# A minibinder against a mussel U2A'/phosphoprotein 32 family protein

The target is a U2A'/phosphoprotein 32 family A C-terminal domain-containing protein from the mussel Mytilus galloprovincialis. The sequence used here may be a single domain of it.

Target sequence: MPSKTHTTRAKRGSASFCYQDLSDAYQRKHFQNILGRLRNVEQLYLVDNGMQYLHSYSFPKCEVLNINNNYIASFKYLPSIPRVKLLTMEDNDVDNFKGLGNLKSLEDLYLRGNPITFLINYRQRVFQILPQLKRLDGIPRLQSDLEFDPEYGDMDESMNDSSCVIL

The site centers on a target strand, Ser14 to Ser16, and the loops on either side of it. Nearby lie a helical face running from Tyr26 to Arg37, a loop carrying Asn40 and Val41, and a patch that includes Tyr45 and Asn66.

Starting binder, 86 residues: MRRRRLRSPIVAITNDGSRAYLVSLDGTVTEISFDEALERIEESEGRHVVMLNRSPPLAKAYLDEDGNVIFVTADGEELSVEIDPR

Modelled complex:
Amino acid sequence: MPSKTHTTRAKRGSASFCYQDLSDAYQRKHFQNILGRLRNVEQLYLVDNGMQYLHSYSFPKCEVLNINNNYIASFKYLPSIPRVKLLTMEDNDVDNFKGLGNLKSLEDLYLRGNPITFLINYRQRVFQILPQLKRLDGIPRLQSDLEFDPEYGDMDESMNDSSCVIL
Amino acid sequence: MRRRRLRSPIVAITNDGSRAYLVSLDGTVTEISFDEALERIEESEGRHVVMLNRSPPLAKAYLDEDGNVIFVTADGEELSVEIDPR
């Protein structure tokens, strides 16, 4: 079947700010100024812009955010996206789960190419933190995602990010 | 058919702030002031906003078979922009 089972509904607004060379300070400041004005956007694409920090921005109506191919190292550096349903941030530098729990509306998450995917119990941890999440990395919740491997320890209550156990 | 009509109006801006365009559904390109572009960007309703890496004069736009927006410059060069890249 095609990748969509329903018609793509026209969104009220979208922005595609991708592949921008922001090494020049004027262009970077201009880009940042415009980015801060996108408060009504419902779909935002910021692919491959060399970005590290977006936590100063707010996209209160954004339901789709694509920030693939950047240098974001933590979910704490994401913008305010209280309505986000689809977050793609593949090929970034995220290596822990801190801040993930803030994405309470999230239904689909893509994290391939991030160090976090190599952590023990990666899928189980994500679904525990986001019980409403429907798909991770294009794969719906599996029965195995409900079970932690006891040989590699329990995830502690603090969502400790310090361990990576090789099998 | 290689070329398709746009599905929504487009506001195109350059990353250096030098040019802005309104693109109609029929692919007609009108250069607008950057202040007018910002107003339409803040409205956001029913349109796509795209940022261009280059600032050439644009003549028209269309959709290709893959849903990319193709901007045709005054010199006939084509610039491809993915609206919703993966």
């Amino acid at each position: 079947m095609p990748s969509k089972t329903h018609t793509t509904r026209a969104k009220r607004g979208s922005a595609s700010f991708c592949y921008q060379d922001l090494s020049d300070a004027y262009q970077r400041k201009h880009f940042q100024n415009i980015l801060g004005r996108l408060r009504n956007v419902e779909q935002l694409y910021l692919v491959d812009n060399g970005m590290q920090y977006l936590h100063s921005y707010s996209f209160p109506k954004c339901e789709v955010l694509n920030i693939n191919n950047n240098y974001i190292a933590s979910f704490k550096y994401l913008p305010s996206i209280p309505r986000v349903k689809l977050l793609t941030m593949e090929d970034n530098d995220v290596d822990n789960f801190k801040g993930l729990g803030n994405l309470k509306s999230l239904e689909d998450l893509y994290l391939r190419g991030n160090p976090i995917t190599f952590l023990i119990n990666y899928r189980q941890r994500v679904f525990q933190i986001l019980p409403q999440l429907k798909r991770l990395d294009g794969i719906p919740r599996l029965q195995s995602d409900l079970e932690f491997d006891p040989e590699y320890g329990d995830m502690d209550e603090s969502m400790n990010d310090s361990s990576c156990v090789i099998l | 058919m290689r070329r398709r009509r746009l599905r929504s109006p487009i506001v195109a801006i350059t990353n250096d702030g030098s040019r802005a365009y309104l693109v109609s559904l029929d692919g007609t390109v009108t250069e607008i002031s950057f202040d007018e572009a910002l107003e339409r960007i803040e409205e956001s309703e029913g349109r796509h906003v795209v940022m261009l890496n280059r600032s050439p004069p644009l003549a028209k736009a269309y959709l290709d078979e893959d849903g990319n927006v193709i901007f045709v410059t005054a010199d006939g060069e084509e610039l491809s922009v993915e609206i919703d890249p993966r």

All structures and binding outcomes here come from computation, and none has been measured. Each step alters the working design, the best one so far, and is compared with it.

## 1. Position 43

Changing binder glutamate 43 to serine gives a predicted gain. Glu43, in the first helix, only grazes target Asn40, and serine has no lasting contact. Elsewhere, binder Asn15 gains a hydrogen bond to target Gln27, and binder Asn53 gains one to the backbone of target Asp21. Any benefit therefore seems indirect. Ser43 joins the working design.

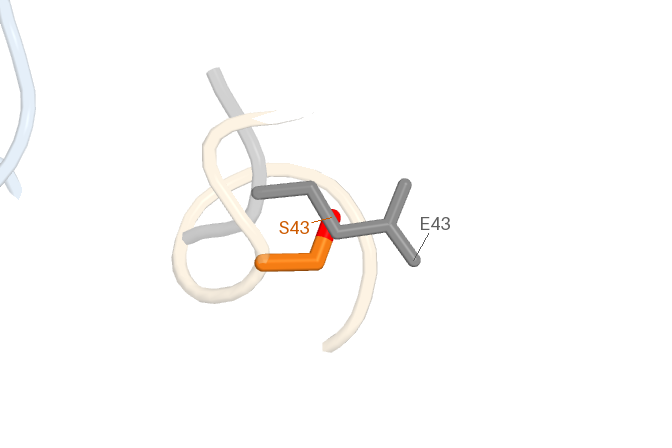
Glutamate 43 to serine, with no target residue near enough to draw; close-ups show the old side chain in gray, the new one in orange and target residues in blue. Only one of the repeated predictions is pictured each time, with dashes for its possible hydrogen bonds; only those that persist from model to model count as bonds in the text.

## 2. Positions 49 and 51

With binder valine 49 to alanine and methionine 51 to leucine, predicted binding is weaker. Both lie in the fourth strand, which pairs with the target strand, and both keep their backbone hydrogen bonds. However, Ala49 no longer reaches target Phe17, and Leu51 lacks the methionine's contact with target Ile34. Shorter side chains probably cover this hydrophobic surface less well, though the two effects cannot be separated. Neither change is kept.

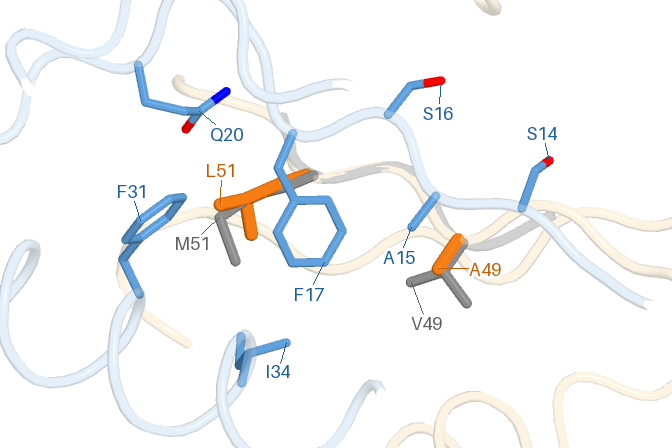
Valine 49 to alanine and methionine 51 to leucine, with target Ser14 to Phe17, Gln20, Phe31 and Ile34.

## 3. Position 34

Binder phenylalanine 34 to leucine brings a large predicted loss. Phe34 projects from the first helix and rests against target His30 and Ile34. With leucine, the model cannot place the binder reliably. Leucine is also hydrophobic, so the size or flat shape of the ring may be what matters. Phe34 stays.

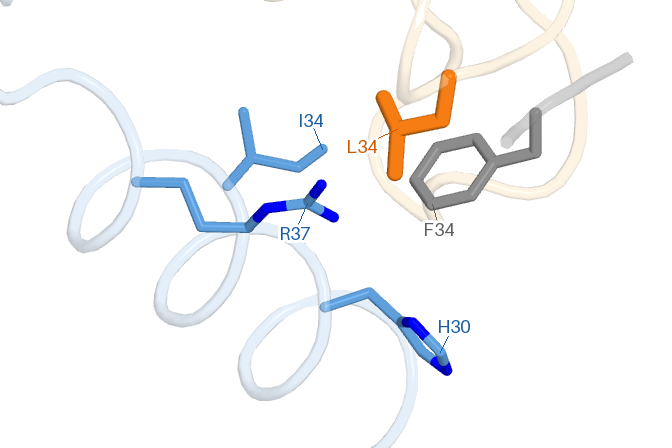
Phenylalanine 34 to leucine, beside target His30, Ile34 and Arg37.

## 4. Position 15

When binder asparagine 15 goes to aspartate, the modelled interface deteriorates sharply. From its loop, Asn15 hydrogen-bonds to target Gln20 and Gln27, whereas aspartate only brushes target Asp21 and Gln27. Aspartate lacks the amide's hydrogen bond donor and brings a negative charge near Asp21, either of which could explain the loss. The change is discarded.

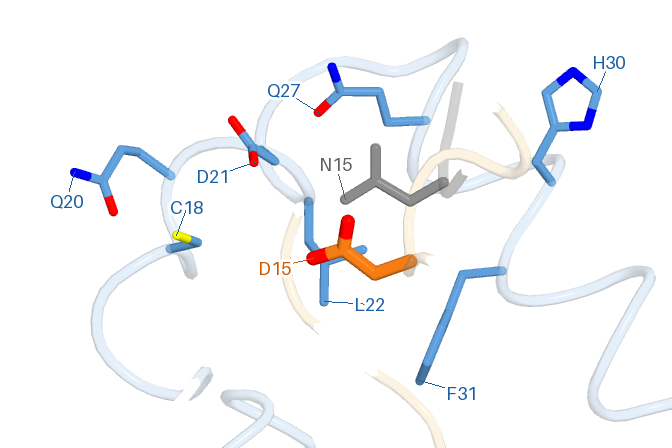
Asparagine 15 to aspartate, among target residues including Gln20, Asp21 and Gln27.

## 5. Position 81

Binder valine 81 to alanine is computed to be unfavorable. Neither side chain at this seventh-strand position makes a persistent target contact, so the interface offers no explanation. Valine suits strands better than alanine and may help support the binder's fold. Val81 remains.

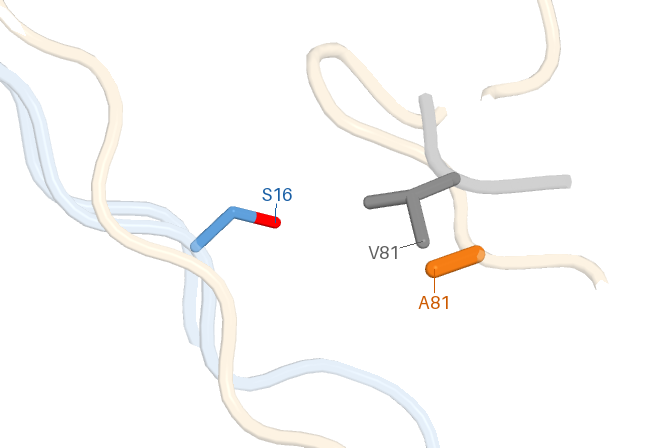
Valine 81 to alanine, with target Ser16.

## 6. Position 49

Predicted binding is stronger after binder valine 49 to isoleucine. Like valine, isoleucine sits against target Ala15 and Phe17 and keeps the backbone bonds to target Ser14 and Ser16. Binder Ser44 also picks up a contact with target Val41. Isoleucine retains the branching that suits a strand, and its extra carbon plausibly fills the space more snugly. Ile49 is carried forward.

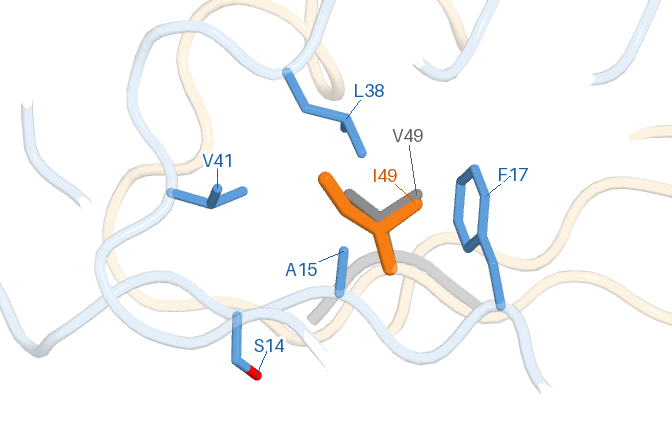
Valine 49 to isoleucine, with target Ser14, Ala15, Phe17, Leu38 and Val41.

## 7. Position 86

A predicted loss follows binder arginine 86 to glycine. Both versions of this last residue make only glancing contact with target Asn66, so local contacts do not account for it. Farther away, new backbone hydrogen bonds appear, but binder Asn15 loses its bond to target Gln20 and binder Asn53 its bond to target Asp21. The working design keeps Arg86.

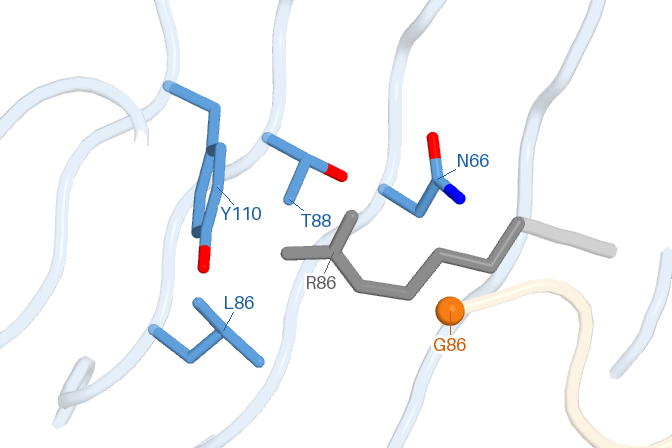
Arginine 86 to glycine, near target Asn66, Leu86, Thr88 and Tyr110.

## 8. Positions 44 and 48

The modelled interface improves with binder serine 44 to alanine and histidine 48 to lysine. Ala44, in the loop after the first helix, lies against target Asn40 and Val41 as serine does. Lys48, in the fourth strand, preserves the hydrogen bond to target Ser14 and also leans against that residue. Between them, binder Gly46 gains a backbone bond to target Arg12. This stretch may sit better as a whole, but neither change can be credited alone. Both are adopted.

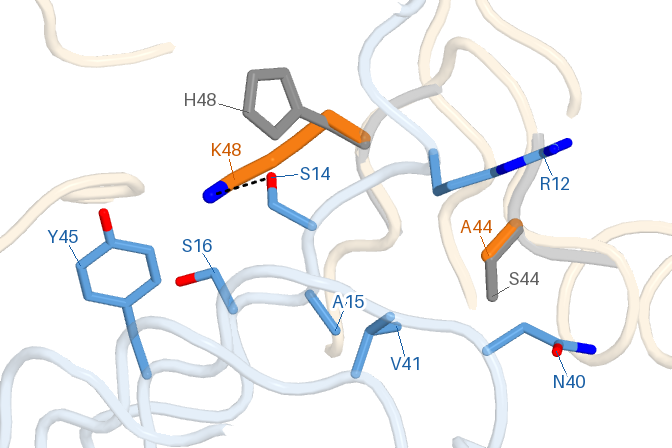
Serine 44 to alanine and histidine 48 to lysine, with target residues including Arg12, Ser14, Asn40 and Val41.

## 9. Position 34

Binder phenylalanine 34 to arginine makes predicted binding much weaker. Arginine hydrogen-bonds to target Tyr26 and His30 but gives up the ring's contact with target Ile34. The binder shifts, and its Asn15 loses the bonds to target Gln20 and Gln27. Together with the leucine result, this suggests that the spot suits an aromatic ring and that new polar bonds do not compensate for its removal. Phe34 is retained.

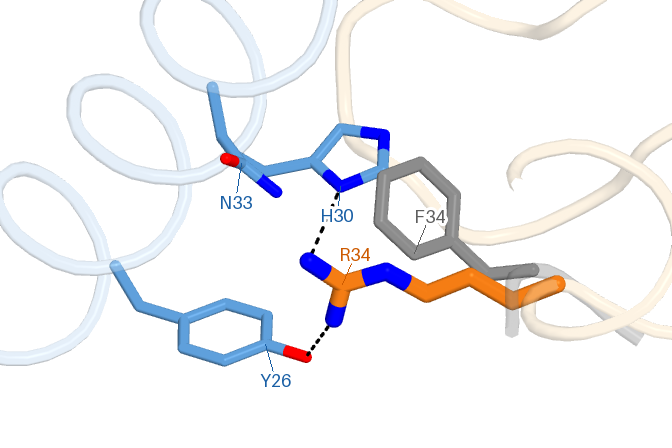
Phenylalanine 34 to arginine, with the old binder laid onto the new pose beside target Tyr26, His30 and Asn33.

## 10. Position 25

Binder leucine 25 to glutamate leaves predicted binding about the same. Neither residue at this loop position engages the target steadily, which probably explains why a charge is tolerated. Elsewhere, binder Asp84 regains a contact with target Tyr45, while binder Gly46 loses its bond to target Arg12. The working design continues with Leu25.

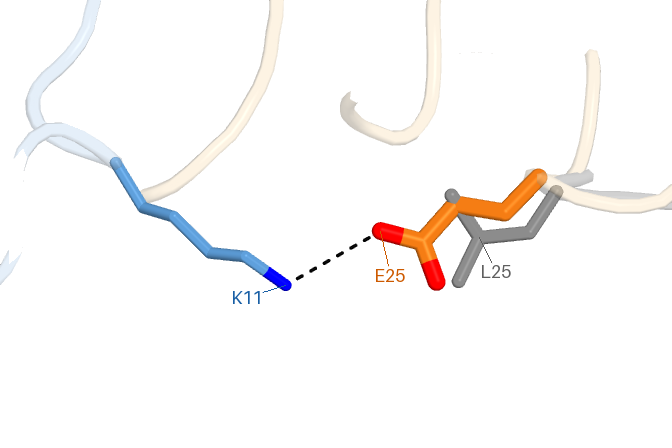
Leucine 25 to glutamate, with target Lys11.

## 11. Positions 48, 69 and 83

The binder with lysine 48 to histidine, valine 69 to alanine and isoleucine 83 to leucine is superior by the score. The restored His48 lies along target Ser14 and Ala15, and its hydrogen bond goes to target Ser16 where lysine's goes to Ser14. Position 69, in the sixth strand, stays clear of the target, and Leu83, in the tail, keeps a backbone bond to target Ser16.

Binder Thr14 and Asn53 gain hydrogen bonds to target His30 and Gln20 respectively, while binder Asn15 lets go of target Gln27. The gain cannot be assigned to any one change, and all three enter the working design.

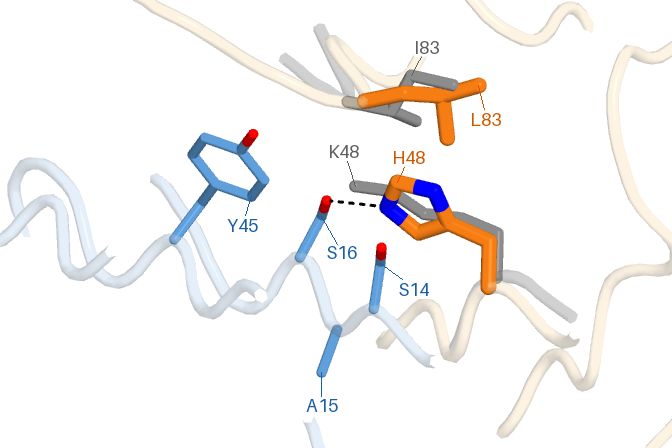
Lysine 48 to histidine and isoleucine 83 to leucine, with target Ser14, Ala15, Ser16 and Tyr45.

## 12. Position 16

Binder aspartate 16 to methionine is computed to be strongly unfavorable. In its loop, Asp16 skims target Tyr26, Gln27 and His30. Methionine presses against the first two, but the binder moves, breaking the bond from its Asn53 to target Gln20 and the contact of its Pro85 with target Cys18. The longer side chain seems to gain local contact at the expense of the overall fit. Asp16 stays.

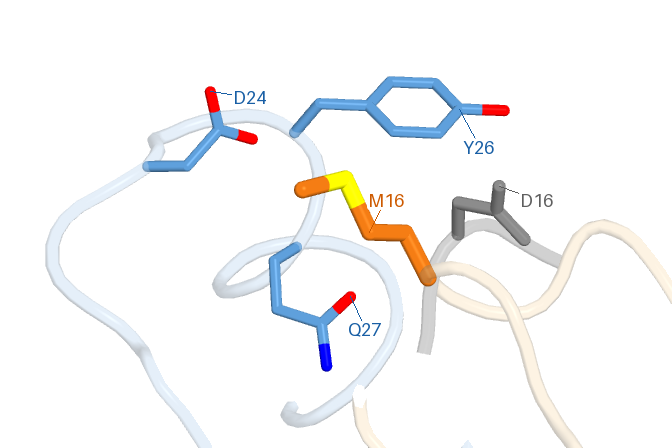
Aspartate 16 to methionine, beside target Asp24, Tyr26 and Gln27.

## 13. Position 46

With binder glycine 46 to leucine, the predicted loss is large. Gly46 sits in the loop leading into the fourth strand, just within reach of target Lys11, Arg12 and Gly13. Leucine finds no stable partner and the pose changes, separating binder Ala44 from target Val41 and binder His48 from target Ala15. The turn may need glycine's small size or its freedom of backbone angles. Leucine is not kept.

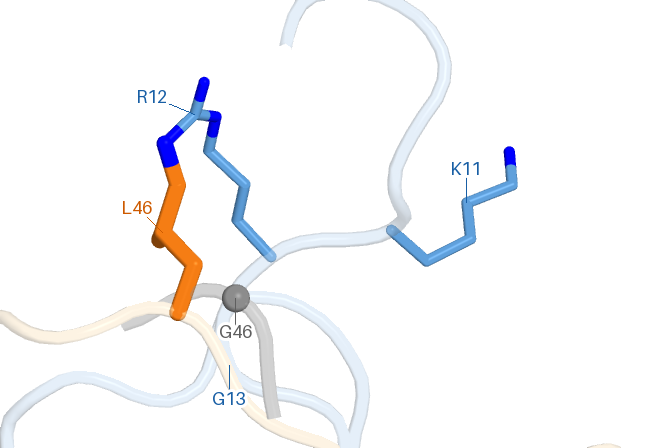
Glycine 46 to leucine, with target Lys11, Arg12 and Gly13.

## 14. Position 14

Binder threonine 14 to leucine is far inferior by the score. Thr14, in the first strand, makes a backbone hydrogen bond to target His30 that vanishes with leucine. The binder settles differently, and its Ala44 leaves target Asn40 and Val41. Because the lost bond uses the backbone, threonine probably acts by holding the local shape. It remains in place.

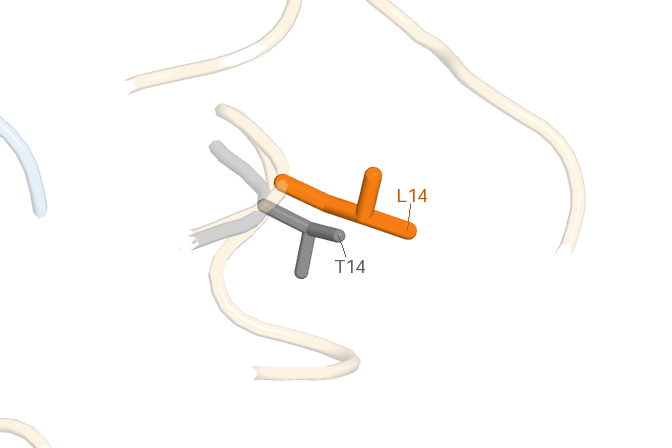
Threonine 14 to leucine, with no target residue close enough to show.

## 15. Positions 42, 50 and 53

Predicted binding weakens with binder glutamate 42 to aspartate, valine 50 to leucine and asparagine 53 to serine. Asp42, in the first helix, preserves the salt bridge to target Arg37 and the backbone bond to target Asn40. Position 50, in the fourth strand, is peripheral either way. In the next loop, the shorter Ser53 loses asparagine's hydrogen bonds to target Gln20 and the backbone of Tyr19. That is a plausible cause, though it is not tested alone. All three are dropped.

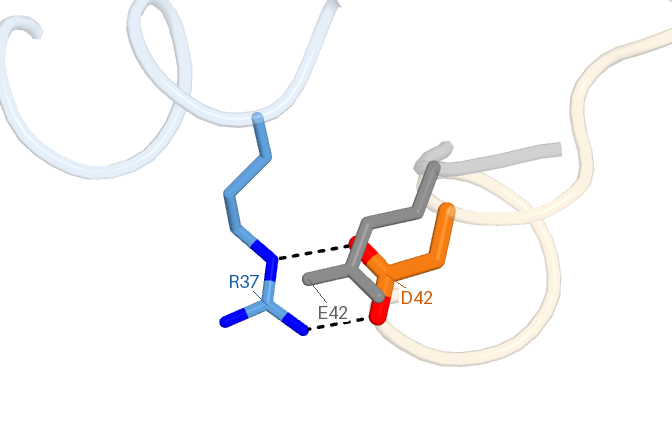
Glutamate 42 to aspartate, with target Arg37.

## 16. Positions 8, 48 and 86

The modelled interface deteriorates severely with binder serine 8 to tryptophan, histidine 48 to aspartate and arginine 86 to phenylalanine. Beforehand, Ser8 lies in a loop at the fringe of target Lys11, His48 lines the target strand, and Arg86 forms a salt bridge with target Glu90 and a backbone bond to target Asn68. Afterward, the model finds no dependable placement. Added bulk, an acid beside the paired strands and the lost salt bridge could each contribute. None of the changes is taken up.

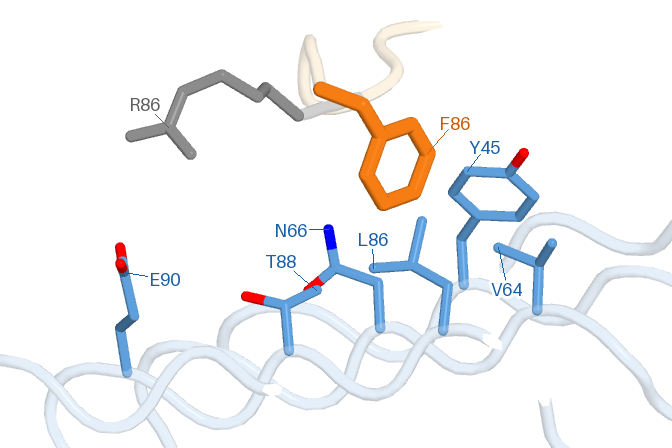
Arginine 86 to phenylalanine, with target residues including Tyr45, Asn66 and Glu90.

## The final design

The best design comes from step 11. It differs from the start at Ser43, Ala44, Ile49, Ala69 and Leu83, with His48 restored. Its predicted binding is much stronger than the starting binder's, and its interface is modelled with confidence.

Final sequence: MRRRRLRSPIVAITNDGSRAYLVSLDGTVTEISFDEALERIESAEGRHIVMLNRSPPLAKAYLDEDGNAIFVTADGEELSVELDPR

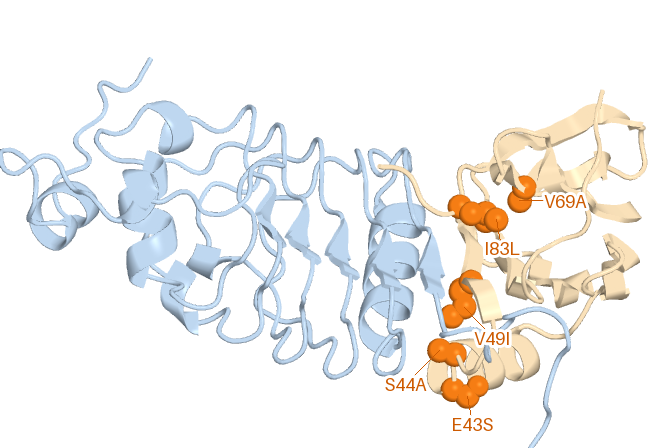
The whole final complex, with the target in pale blue, the binder in pale orange and side chains that differ from the start as orange spheres.

## What this target wants

The predictions favor a binder strand that pairs with target Ser14 to Ser16 through the backbones of binder residues 47, 49 and 51. Its hydrophobic side chains need enough reach: isoleucine at 49 for target Ala15 and Phe17, and probably methionine at 51 for target Phe17, Phe31 and Ile34. Histidine and lysine both appear at 48 in improved designs.

Against the target helix, the models prefer phenylalanine at binder position 34, and an acid at 42 consistently pairs with target Arg37. Neutral amides at binder 15 and, less certainly, 53 suit target Gln20. In the tail, binder Pro85 rests against target Cys18, Tyr45 and Val47, and binder Arg86 reaches target Glu90.

The predictions argue against leucine or arginine at binder position 34, an acid at 15, and trimming Val81 or Arg86. They also disfavor larger hydrophobic residues in place of binder Thr14, Asp16 and Gly46, which touch the target only lightly yet appear to hold the pose.